# Editing a helical minibinder against 7,8-dihydroneopterin aldolase

A glycine interrupts a surface helix of 7,8-dihydroneopterin aldolase from Actinomycetes, leaving a gap among leucine, methionine and isoleucine side chains. A 93-residue minibinder was modelled with two helices lying across this patch and its polar rim.

Target sequence: MDKIILTGISAVGFHGVHDFERKNGQSFSVDVEIGLDLSKAGKNDELNQTIDYSLVVGMVINILTGPPVNLIEKVAELISEDILKNFMQAKSVSVVIHKPEAPVGAQILDVAVRIERVR

Starting binder sequence: SKKLKKQIKRFKERLDYLEEYADELTAQINQVEEAMEAIEDSDDPDSEEGKEEYEEYEEQLAQLKQNRKIVEDMLKKVEKNLKRAEKELKKAQ

Computed backbone of the complex, before any changes:
């Protein structure tokens, strides 16, 4: 299945269970893959036959910078729900959210969750 | 704080971008609506070619309007977050 791929959408957000996360914030990044048929858009060169990825980037940033939630799993869920709600062309969405500064009591390069949702 | 001022600057930049994009979408919607009106006012609006062209414009118009609605919803969210951030900055001063 054809995919639109967005990598490294980043913002400071306040998601997390700890008070210092809610007060100080931290950097999050998101990768999105959207499954849809791109054959018509590729043949006809028409924007209305695909999903405008600039809108998807904006949705992701709004959630990252929006009201804080506890779990990065919830952030990923909100992103997938928003994409599927607003773009009926989307047949599937994969969201990876990265929290490299997660307070885990050790040095680690990254903490990430991946979710996949289908229509 | 410094982090809060940076976030406010980014919200303002996103508002400018989204407002400009909304204006562009409105201009495109107007252009498509004018093209559809020209077909309606033509000598043979119900010809096979006229009907097919009109239907293509209808699909384009529906997508443009949906995209404009998405941008308008984003603007509301960014404005709300900006107001909250500005209020927090004022308290810290």
């Amino acid at each position: 299945m054809d995919k639109i791929i967005l990598t490294g959408i980043s913002a400071v957000g306040f998601h997390g269970v700890h008070d210092f996360e809610r007060k100080n914030g931290q950097s999050f990044s998101v990768d999105v893959e959207i499954g849809l048929d791109l054959s018509k858009a590729g043949k006809n060169d028409e924007l209305n036959q695909t999903i405008d990825y600039s809108l998807v980037v904006g949705m992701v940033i709004n959630i990252l910078t929006g009201p804080p939630v506890n779990l990065i799993e919830k952030v990923a869920e909100l992103i997938s729900e928003d994409i599927l709600k607003n773009f009926m062309q989307a047949k599937s969405v994969s969201v990876v959210i990265h929290k490299p500064e997660a307070p885990v009591g050790a040095q680690i390069l990254d903490v990430a969750v991946r979710i996949e949702r289908v229509r | 704080s410094k982090k809060l001022k940076k976030q406010i600057k980014r919200f303002k930049e996103r508002l400018d971008y989204l407002e400009e994009y909304a204006d562009e979408l409105t201009a495109q919607i107007n252009q498509v609506e004018e093209a559809m009106e020209a077909i309606e006012d033509s000598d043979d609006p119900d010809s096979e070619e006229g009907k097919e062209e009109y239907e293509e414009y209808e699909e384009q118009l529906a997508q443009l309007k949906q995209n404009r609605k998405i941008v308008e919803d984003m603007l509301k969210k960014v404005e709300k977050n900006l107001k909250r951030a500005e209020k927090e900055l004022k308290k810290a001063q």

All structures and binding effects described here were computed, and none was measured.

## 1. I70Y

I70Y, in binder helix 2, was predicted to be deleterious and was dropped. Ile70 had nestled among target Leu55, Met59, Asn86 and Phe87. Tyrosine reached target Asp82 with a hydrogen bond but let go of Leu55 and Phe87, suggesting that a compact hydrophobic fit mattered more than the added polar bond.

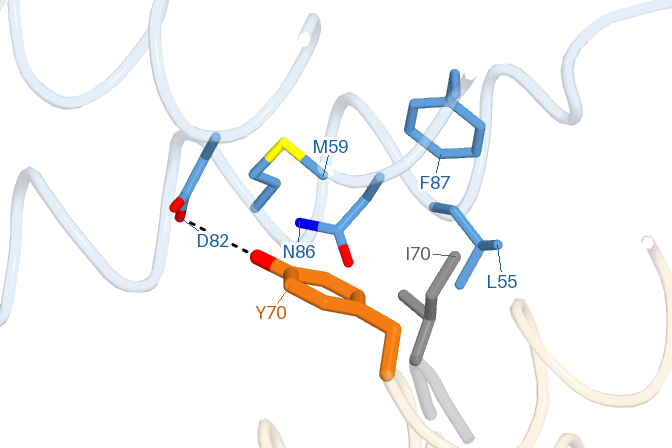
I70Y, with the old side chain gray, the new one orange and target Leu55, Met59, Asp82, Asn86 and Phe87 blue. Each close-up shows one of several predicted models, with close polar atoms joined by dashes; the description keeps to bonds found in a majority of the models.

## 2. K3M and F11Y

The helix 1 mutant K3M/F11Y underperformed the starting design in silico. Met3 exchanged a hydrogen bond to the backbone of target Asn24 for packing against Val12. Tyr11 stayed on target Thr65 and added a bond to its backbone. These contacts did not explain the decline, and neither edit was kept.

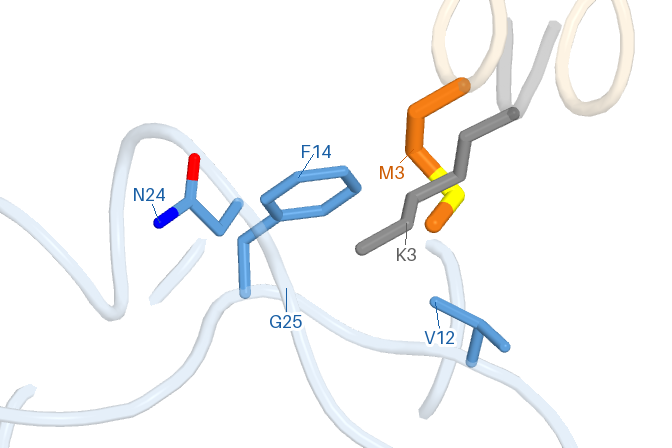
K3M beside target Val12, Phe14, Asn24 and Gly25.

## 3. F11Y and M74F

Together, F11Y and M74F were predicted to destabilize the complex severely. Binder Phe11 had rested on target Thr65, and Met74, in helix 2, on target Leu55, Gly58 and Met59. The mutant could not be placed reliably on the target, so its contacts remained unknown, and it was discarded.

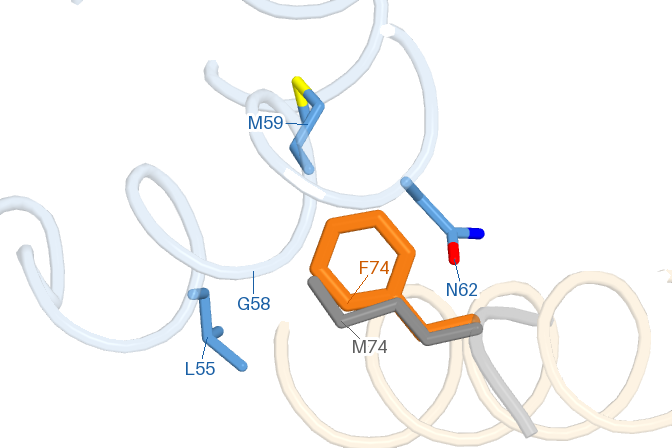
M74F with target Leu55, Gly58, Met59 and Asn62.

## 4. Y21K

Y21K, in helix 1, was predicted to stabilize the complex and gave the best design so far. Tyrosine had hydrogen-bonded to target Asp52 and leaned on Leu55. Lysine formed a salt bridge with Asp52 and a hydrogen bond to target Ser54. Pairing the charges probably outweighed the lost packing, which included that of binder Ile70 against target Met59.

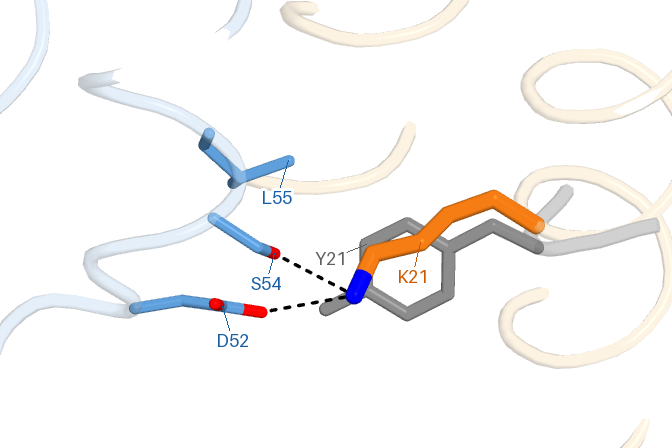
Y21K near target Asp52, Ser54 and Leu55.

## 5. M74L

M74L was predicted to be neutral, leaving the best design so far unchanged. Leucine still covered target Gly58 and Met59 but touched Asn62 in place of Leu55. Binder Arg14 lost its hydrogen bonds, while binder Lys77 traded a salt bridge with target Asp82 for packing on Asn62. Either aliphatic side chain apparently suited this spot.

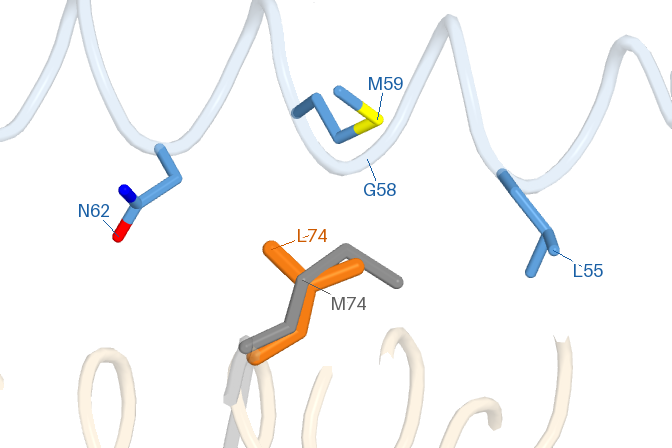
M74L against target Leu55, Gly58, Met59 and Asn62.

## 6. Q7R and N67F

Combining Q7R in helix 1 with N67F in helix 2 was predicted to be strongly deleterious. Arg7 settled against target Phe14, which glutamine had only grazed, and Phe67 added target Phe87 to its Leu55 contact. However, binder Gln63 and Gln66 lost hydrogen bonds to target Gln89 and Asn86, and binder Ile70 left Leu55. The ring may have displaced its neighbours, although its effect was not isolated. Both edits were dropped.

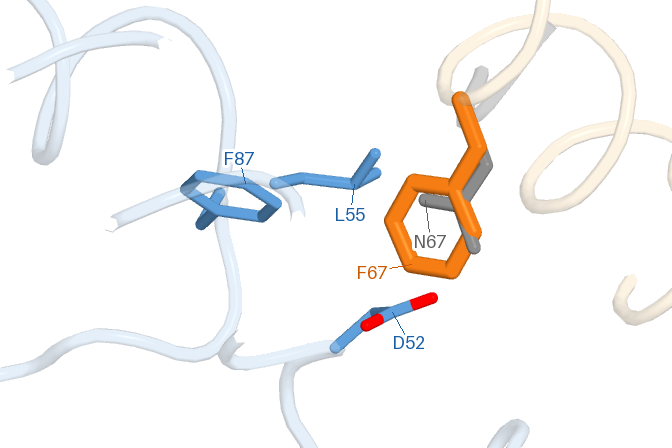
N67F among target Asp52, Leu55 and Phe87.

## 7. K3Q and N67F

The K3Q/N67F mutant underperformed by a wide margin in silico and was set aside. Binder Lys3 had only brushed target Asn24 and Gly25, and glutamine found no lasting partner. Phe67 lay against target Asp52 and Leu55, and binder Gln63 again lost its bond to target Gln89. The repeated pattern cast suspicion on a bulky ring at position 67.

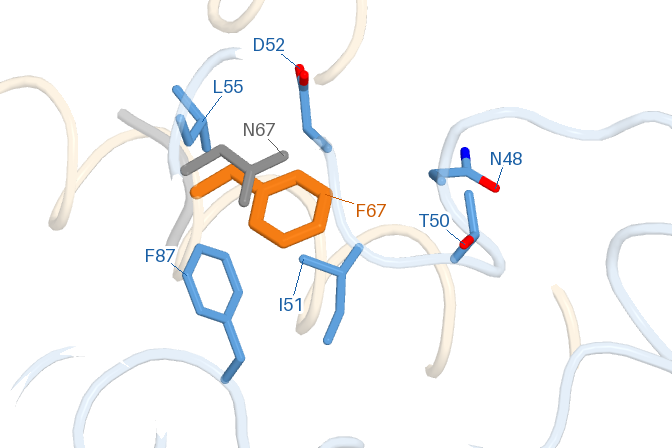
N67F with target Asn48, Thr50, Ile51, Asp52, Leu55 and Phe87.

## 8. K21H and Q60N

K21H with Q60N was predicted to destabilize the complex and was not retained. His21 touched target Leu55 but gave up lysine's links to Asp52 and Ser54. In helix 2, the shorter Asn60 scarcely reached target Asn48, against which glutamine had packed. Lost charge, lost reach or both could have been responsible.

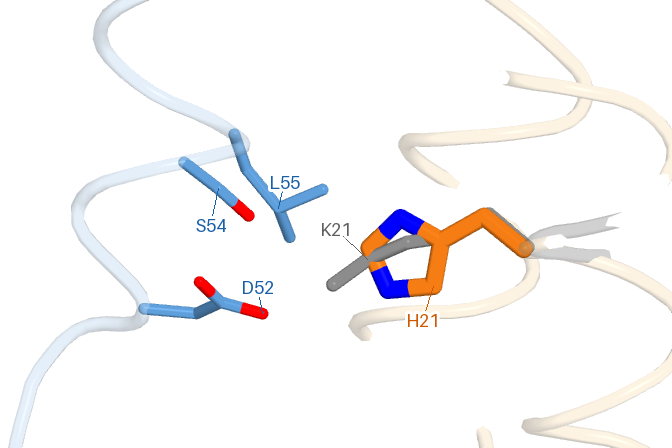
K21H beside target Asp52, Ser54 and Leu55.

## 9. K3R and R14I

A strongly deleterious effect was predicted for K3R plus R14I, both in helix 1. Arg3 gained a salt bridge with target Glu101 and a hydrogen bond to the Gly25 backbone. Ile14 stayed on target Ile61 but could not replace arginine's bonds to Asn62 and the Gly58 backbone. That loss may have outweighed the gains, and neither edit was carried forward.

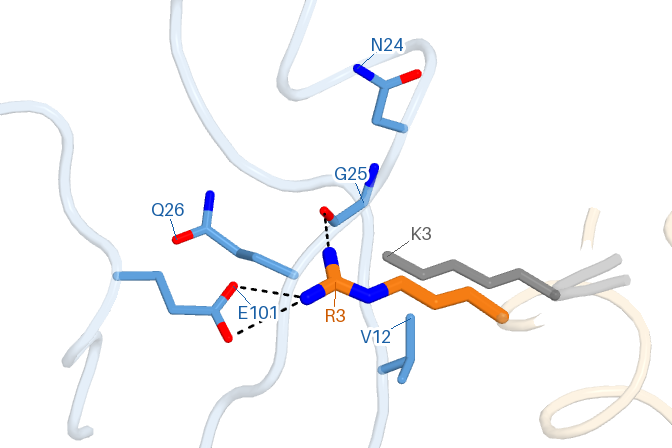
K3R near target Val12, Asn24, Gly25, Gln26 and Glu101.

## 10. Q7L and R14F

With Q7L and R14F, the binder underperformed the best design so far in silico. Leu7 packed against target Thr65. Binder Phe14 covered target Gly58 but lost arginine's hydrogen bonds and its contact with target Ile61, while binder Asn81 gained a bond to target Asn62. The cost could not be assigned to either edit, and the pair was dropped.

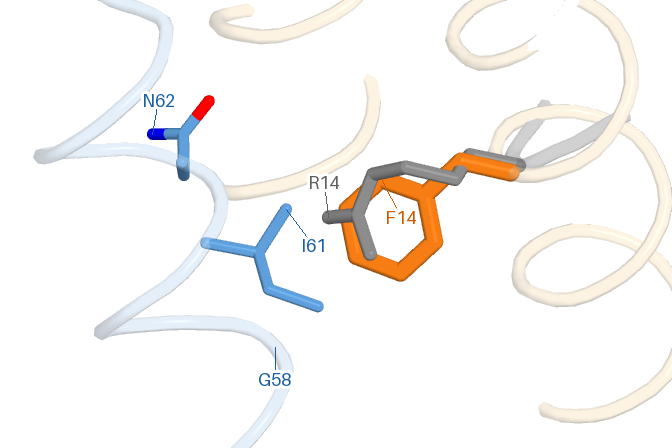
R14F with target Gly58, Ile61 and Asn62.

## 11. L18F and M74L

L18F and M74L were jointly predicted to be beneficial, and both were kept. In helix 1, Leu18 had made no lasting contact, whereas phenylalanine reached target Gly58. Leu74 packed on target Gly58 and Met59, with a backbone hydrogen bond to Asn62. Binder Lys21 and Ile70 also picked up target Leu55 and Met59, respectively.

Because M74L alone had been neutral, the gain seemed to require Phe18, perhaps in concert with Leu74. Glycine has no side chain, so a flat ring can approach the helix backbone closely there.

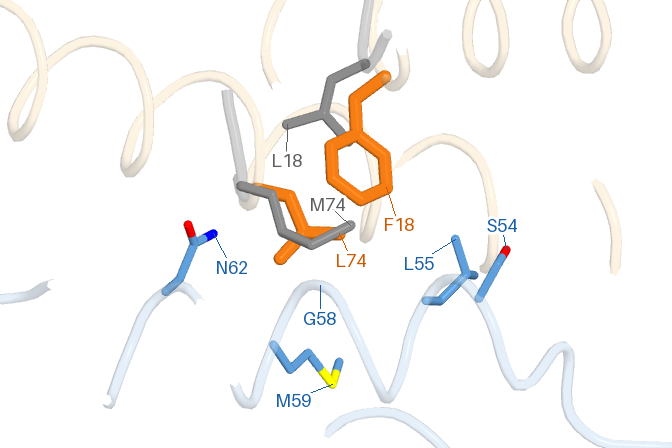
L18F and M74L with target Ser54, Leu55, Gly58, Met59 and Asn62.

## 12. R14H and L74F

The R14H/L74F mutant was predicted to destabilize the complex greatly and was discarded. His14 touched target Ile61, as arginine had. Phe74 only skimmed target Met59 and Asn62, losing leucine's close packing and backbone hydrogen bond. The contacts hinted at a poor fit for the ring, though histidine may have contributed.

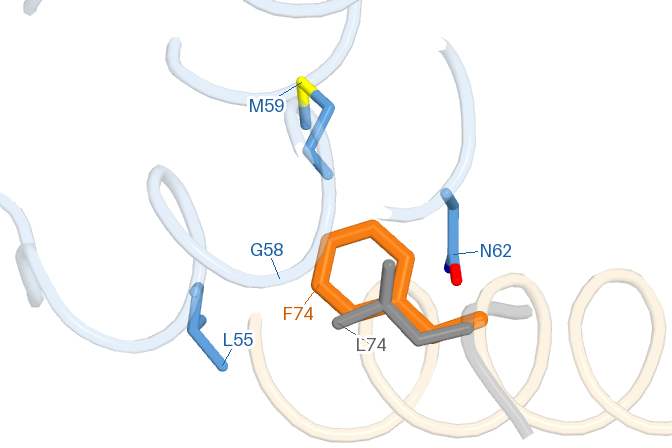
L74F near target Leu55, Gly58, Met59 and Asn62.

## 13. L74Y

On its own, L74Y was predicted to be highly deleterious, so leucine stayed. Tyrosine still met target Gly58 and Met59, but the backbone bond to Asn62 disappeared, as did the packing of binder Lys21 on target Leu55 and binder Ile70 on Met59. Every mutant with an aromatic residue at position 74 had fared poorly, suggesting that a ring there wedged the helices away from the target.

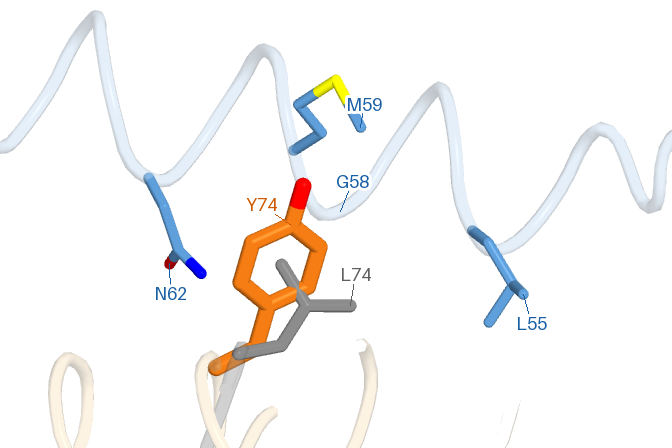
L74Y against target Leu55, Gly58, Met59 and Asn62.

## 14. R14F and E88L

The R14F/E88L mutant far outperformed the best design so far in silico and replaced it. Binder Phe14 spanned target Gly58 and Ile61. In helix 2, Leu88 packed on the target's own Phe14, a loop residue, where glutamate had made no stable contact. Binder Lys3 gained a salt bridge with target Glu101, and binder Gln7 engaged target Val12, although binder Lys21 and Lys77 lost target Leu55 and Asp82.

Both edits extended the hydrophobic contact, and neither was tested alone. Unlike in mutant 10, Arg14 had no hydrogen bonds to the target left to lose, which may have made its replacement less costly.

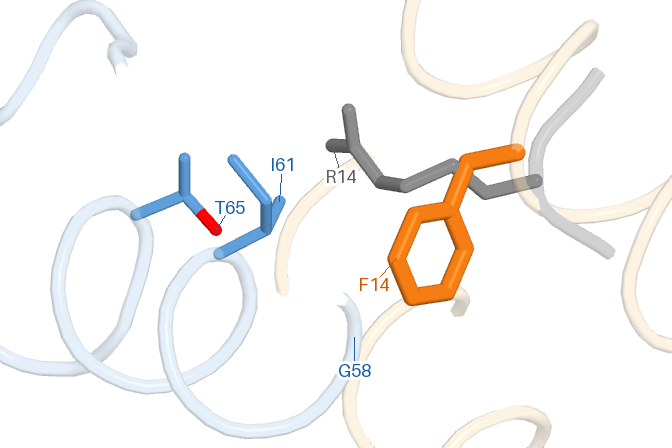
R14F beside target Gly58, Ile61 and Thr65.

## 15. K69R

The prediction for K69R, in helix 2, was neutral, and the edit was not adopted. Neither side chain held a contact with the target, consistent with a charge-preserving swap away from the interface.

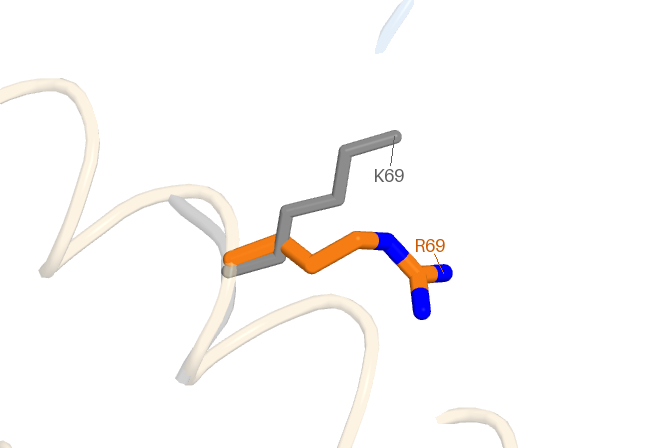
K69R, with no target residue near enough to be drawn.

## 16. Q7L and L25Y

Q7L plus L25Y, both in helix 1, underperformed in silico and was dropped. Leu7 moved onto target Phe14 and Thr65, giving up glutamine's packing and backbone hydrogen bond at Val12. Tyr25 bonded to target Asp52 and touched Leu55, where leucine had lacked a partner. Binder Lys3 traded target Glu101 for the Gly25 backbone, and binder Asn81 lost its bonds to target Asn62. The polar losses plausibly outweighed the gains.

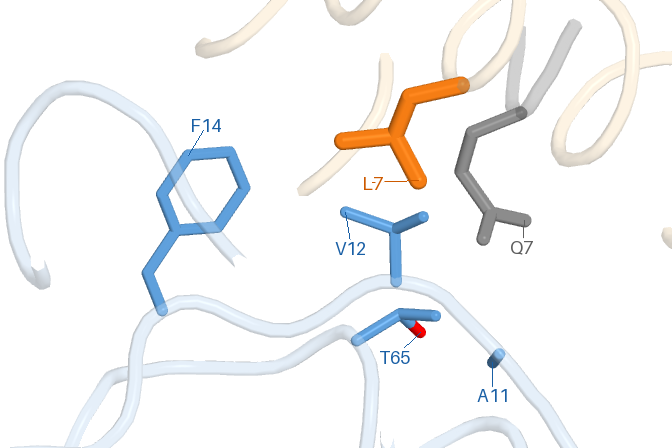
Q7L among target Ala11, Val12, Phe14 and Thr65.

## 17. Q7V

The single edit Q7V was predicted to destabilize the complex sharply, so glutamine remained. Valine packed against target Val12 and Phe14, but its side chain could not hydrogen-bond to the Val12 backbone. Farther away, binder Gln63 switched from target Thr50 to Gln89, binder Gln66 lost a bond to target Asn86, and binder Val78 left target Asn62. Glutamine's amide may have helped hold the whole binder in register.

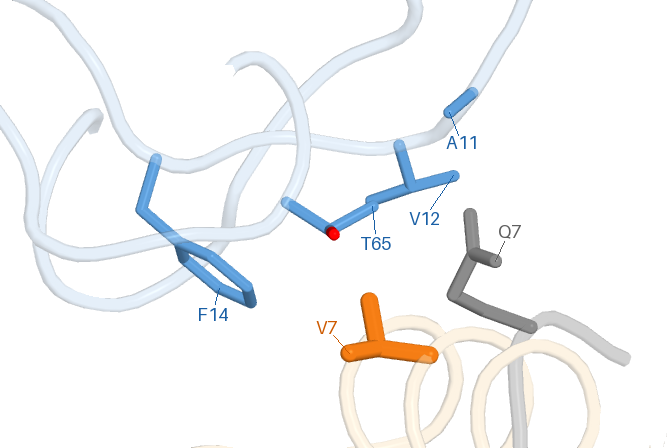
Q7V with target Ala11, Val12, Phe14 and Thr65.

## 18. K3R and L25Y

K3R together with L25Y was predicted to be neutral, and neither was kept. Arg3 preserved the salt bridge with target Glu101 and added packing on Val12, while Tyr25 again reached target Asp52 and Leu55. These extra contacts brought no evident benefit. The result also suggested that Q7L had been the likelier liability in mutant 16.

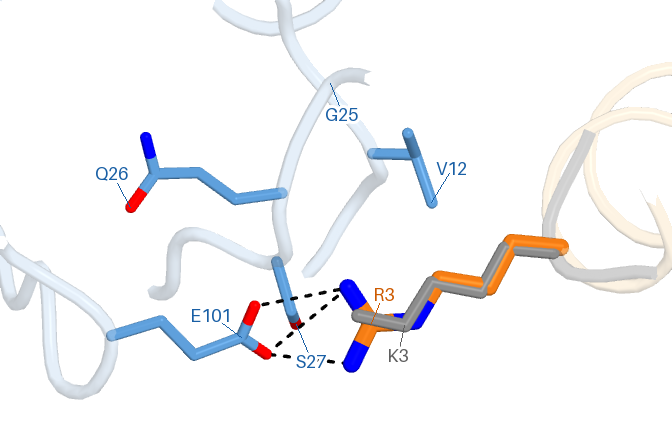
K3R beside target Val12, Gly25, Gln26, Ser27 and Glu101.

## 19. K3R and V71F

Pairing K3R with V71F gave a mutant that underperformed heavily in silico and was discarded. Arg3 behaved as in the previous mutant. In helix 2, Phe71 pressed on target Leu55, which valine had hardly reached. Binder Phe18 and Lys21 both lost target Ser54, and binder Gln63 lost its bond to the backbone of target Thr50. Crowding by the new ring was the likelier cause, though V71F was never tested alone.

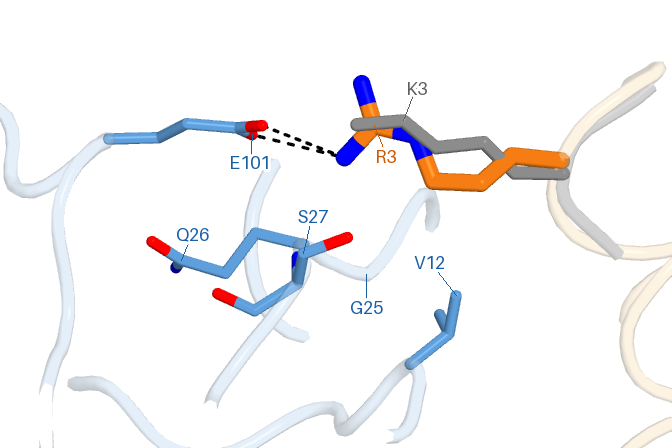
K3R near target Val12, Gly25, Gln26, Ser27 and Glu101.

## What the predictions favored

The best design overall was mutant 14, which carried R14F, L18F, Y21K, M74L and E88L. It far outperformed the starting design in silico, and its interface was modelled with confidence.

Final binder sequence: SKKLKKQIKRFKEFLDYFEEKADELTAQINQVEEAMEAIEDSDDPDSEEGKEEYEEYEEQLAQLKQNRKIVEDLLKKVEKNLKRAEKLLKKAQ

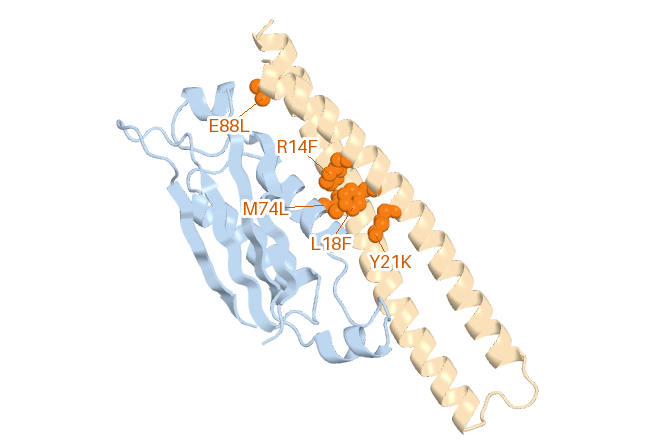
The whole final complex, with the target pale blue, the binder pale orange and side chains that differ from the start as orange spheres.

The predictions favored a hydrophobic cover over target Gly58 and its neighbours, with aromatic rings at binder positions 14 and 18 and aliphatic side chains at 70 and 74. Binder Phe11 on target Thr65 and binder Leu88 on target Phe14 extended that cover, although the edits at 14, 18 and 88 were each adopted as part of a pair.

Around the rim, they favored polar side chains with enough reach, above all binder Lys21 for target Asp52 and Ser54, and binder Gln7 for the backbone of target Val12. Lysine or arginine at binder position 3 could pair with target Glu101, while the binder amides Gln63, Gln66 and Asn81 supplied further hydrogen bonds.

The changes to avoid were aromatic rings at binder positions 67, 70, 71 and 74 along helix 2, and hydrophobic replacements for Gln7. Such mutants often gained a local contact while losing others across the interface, and all were predicted to bind less well.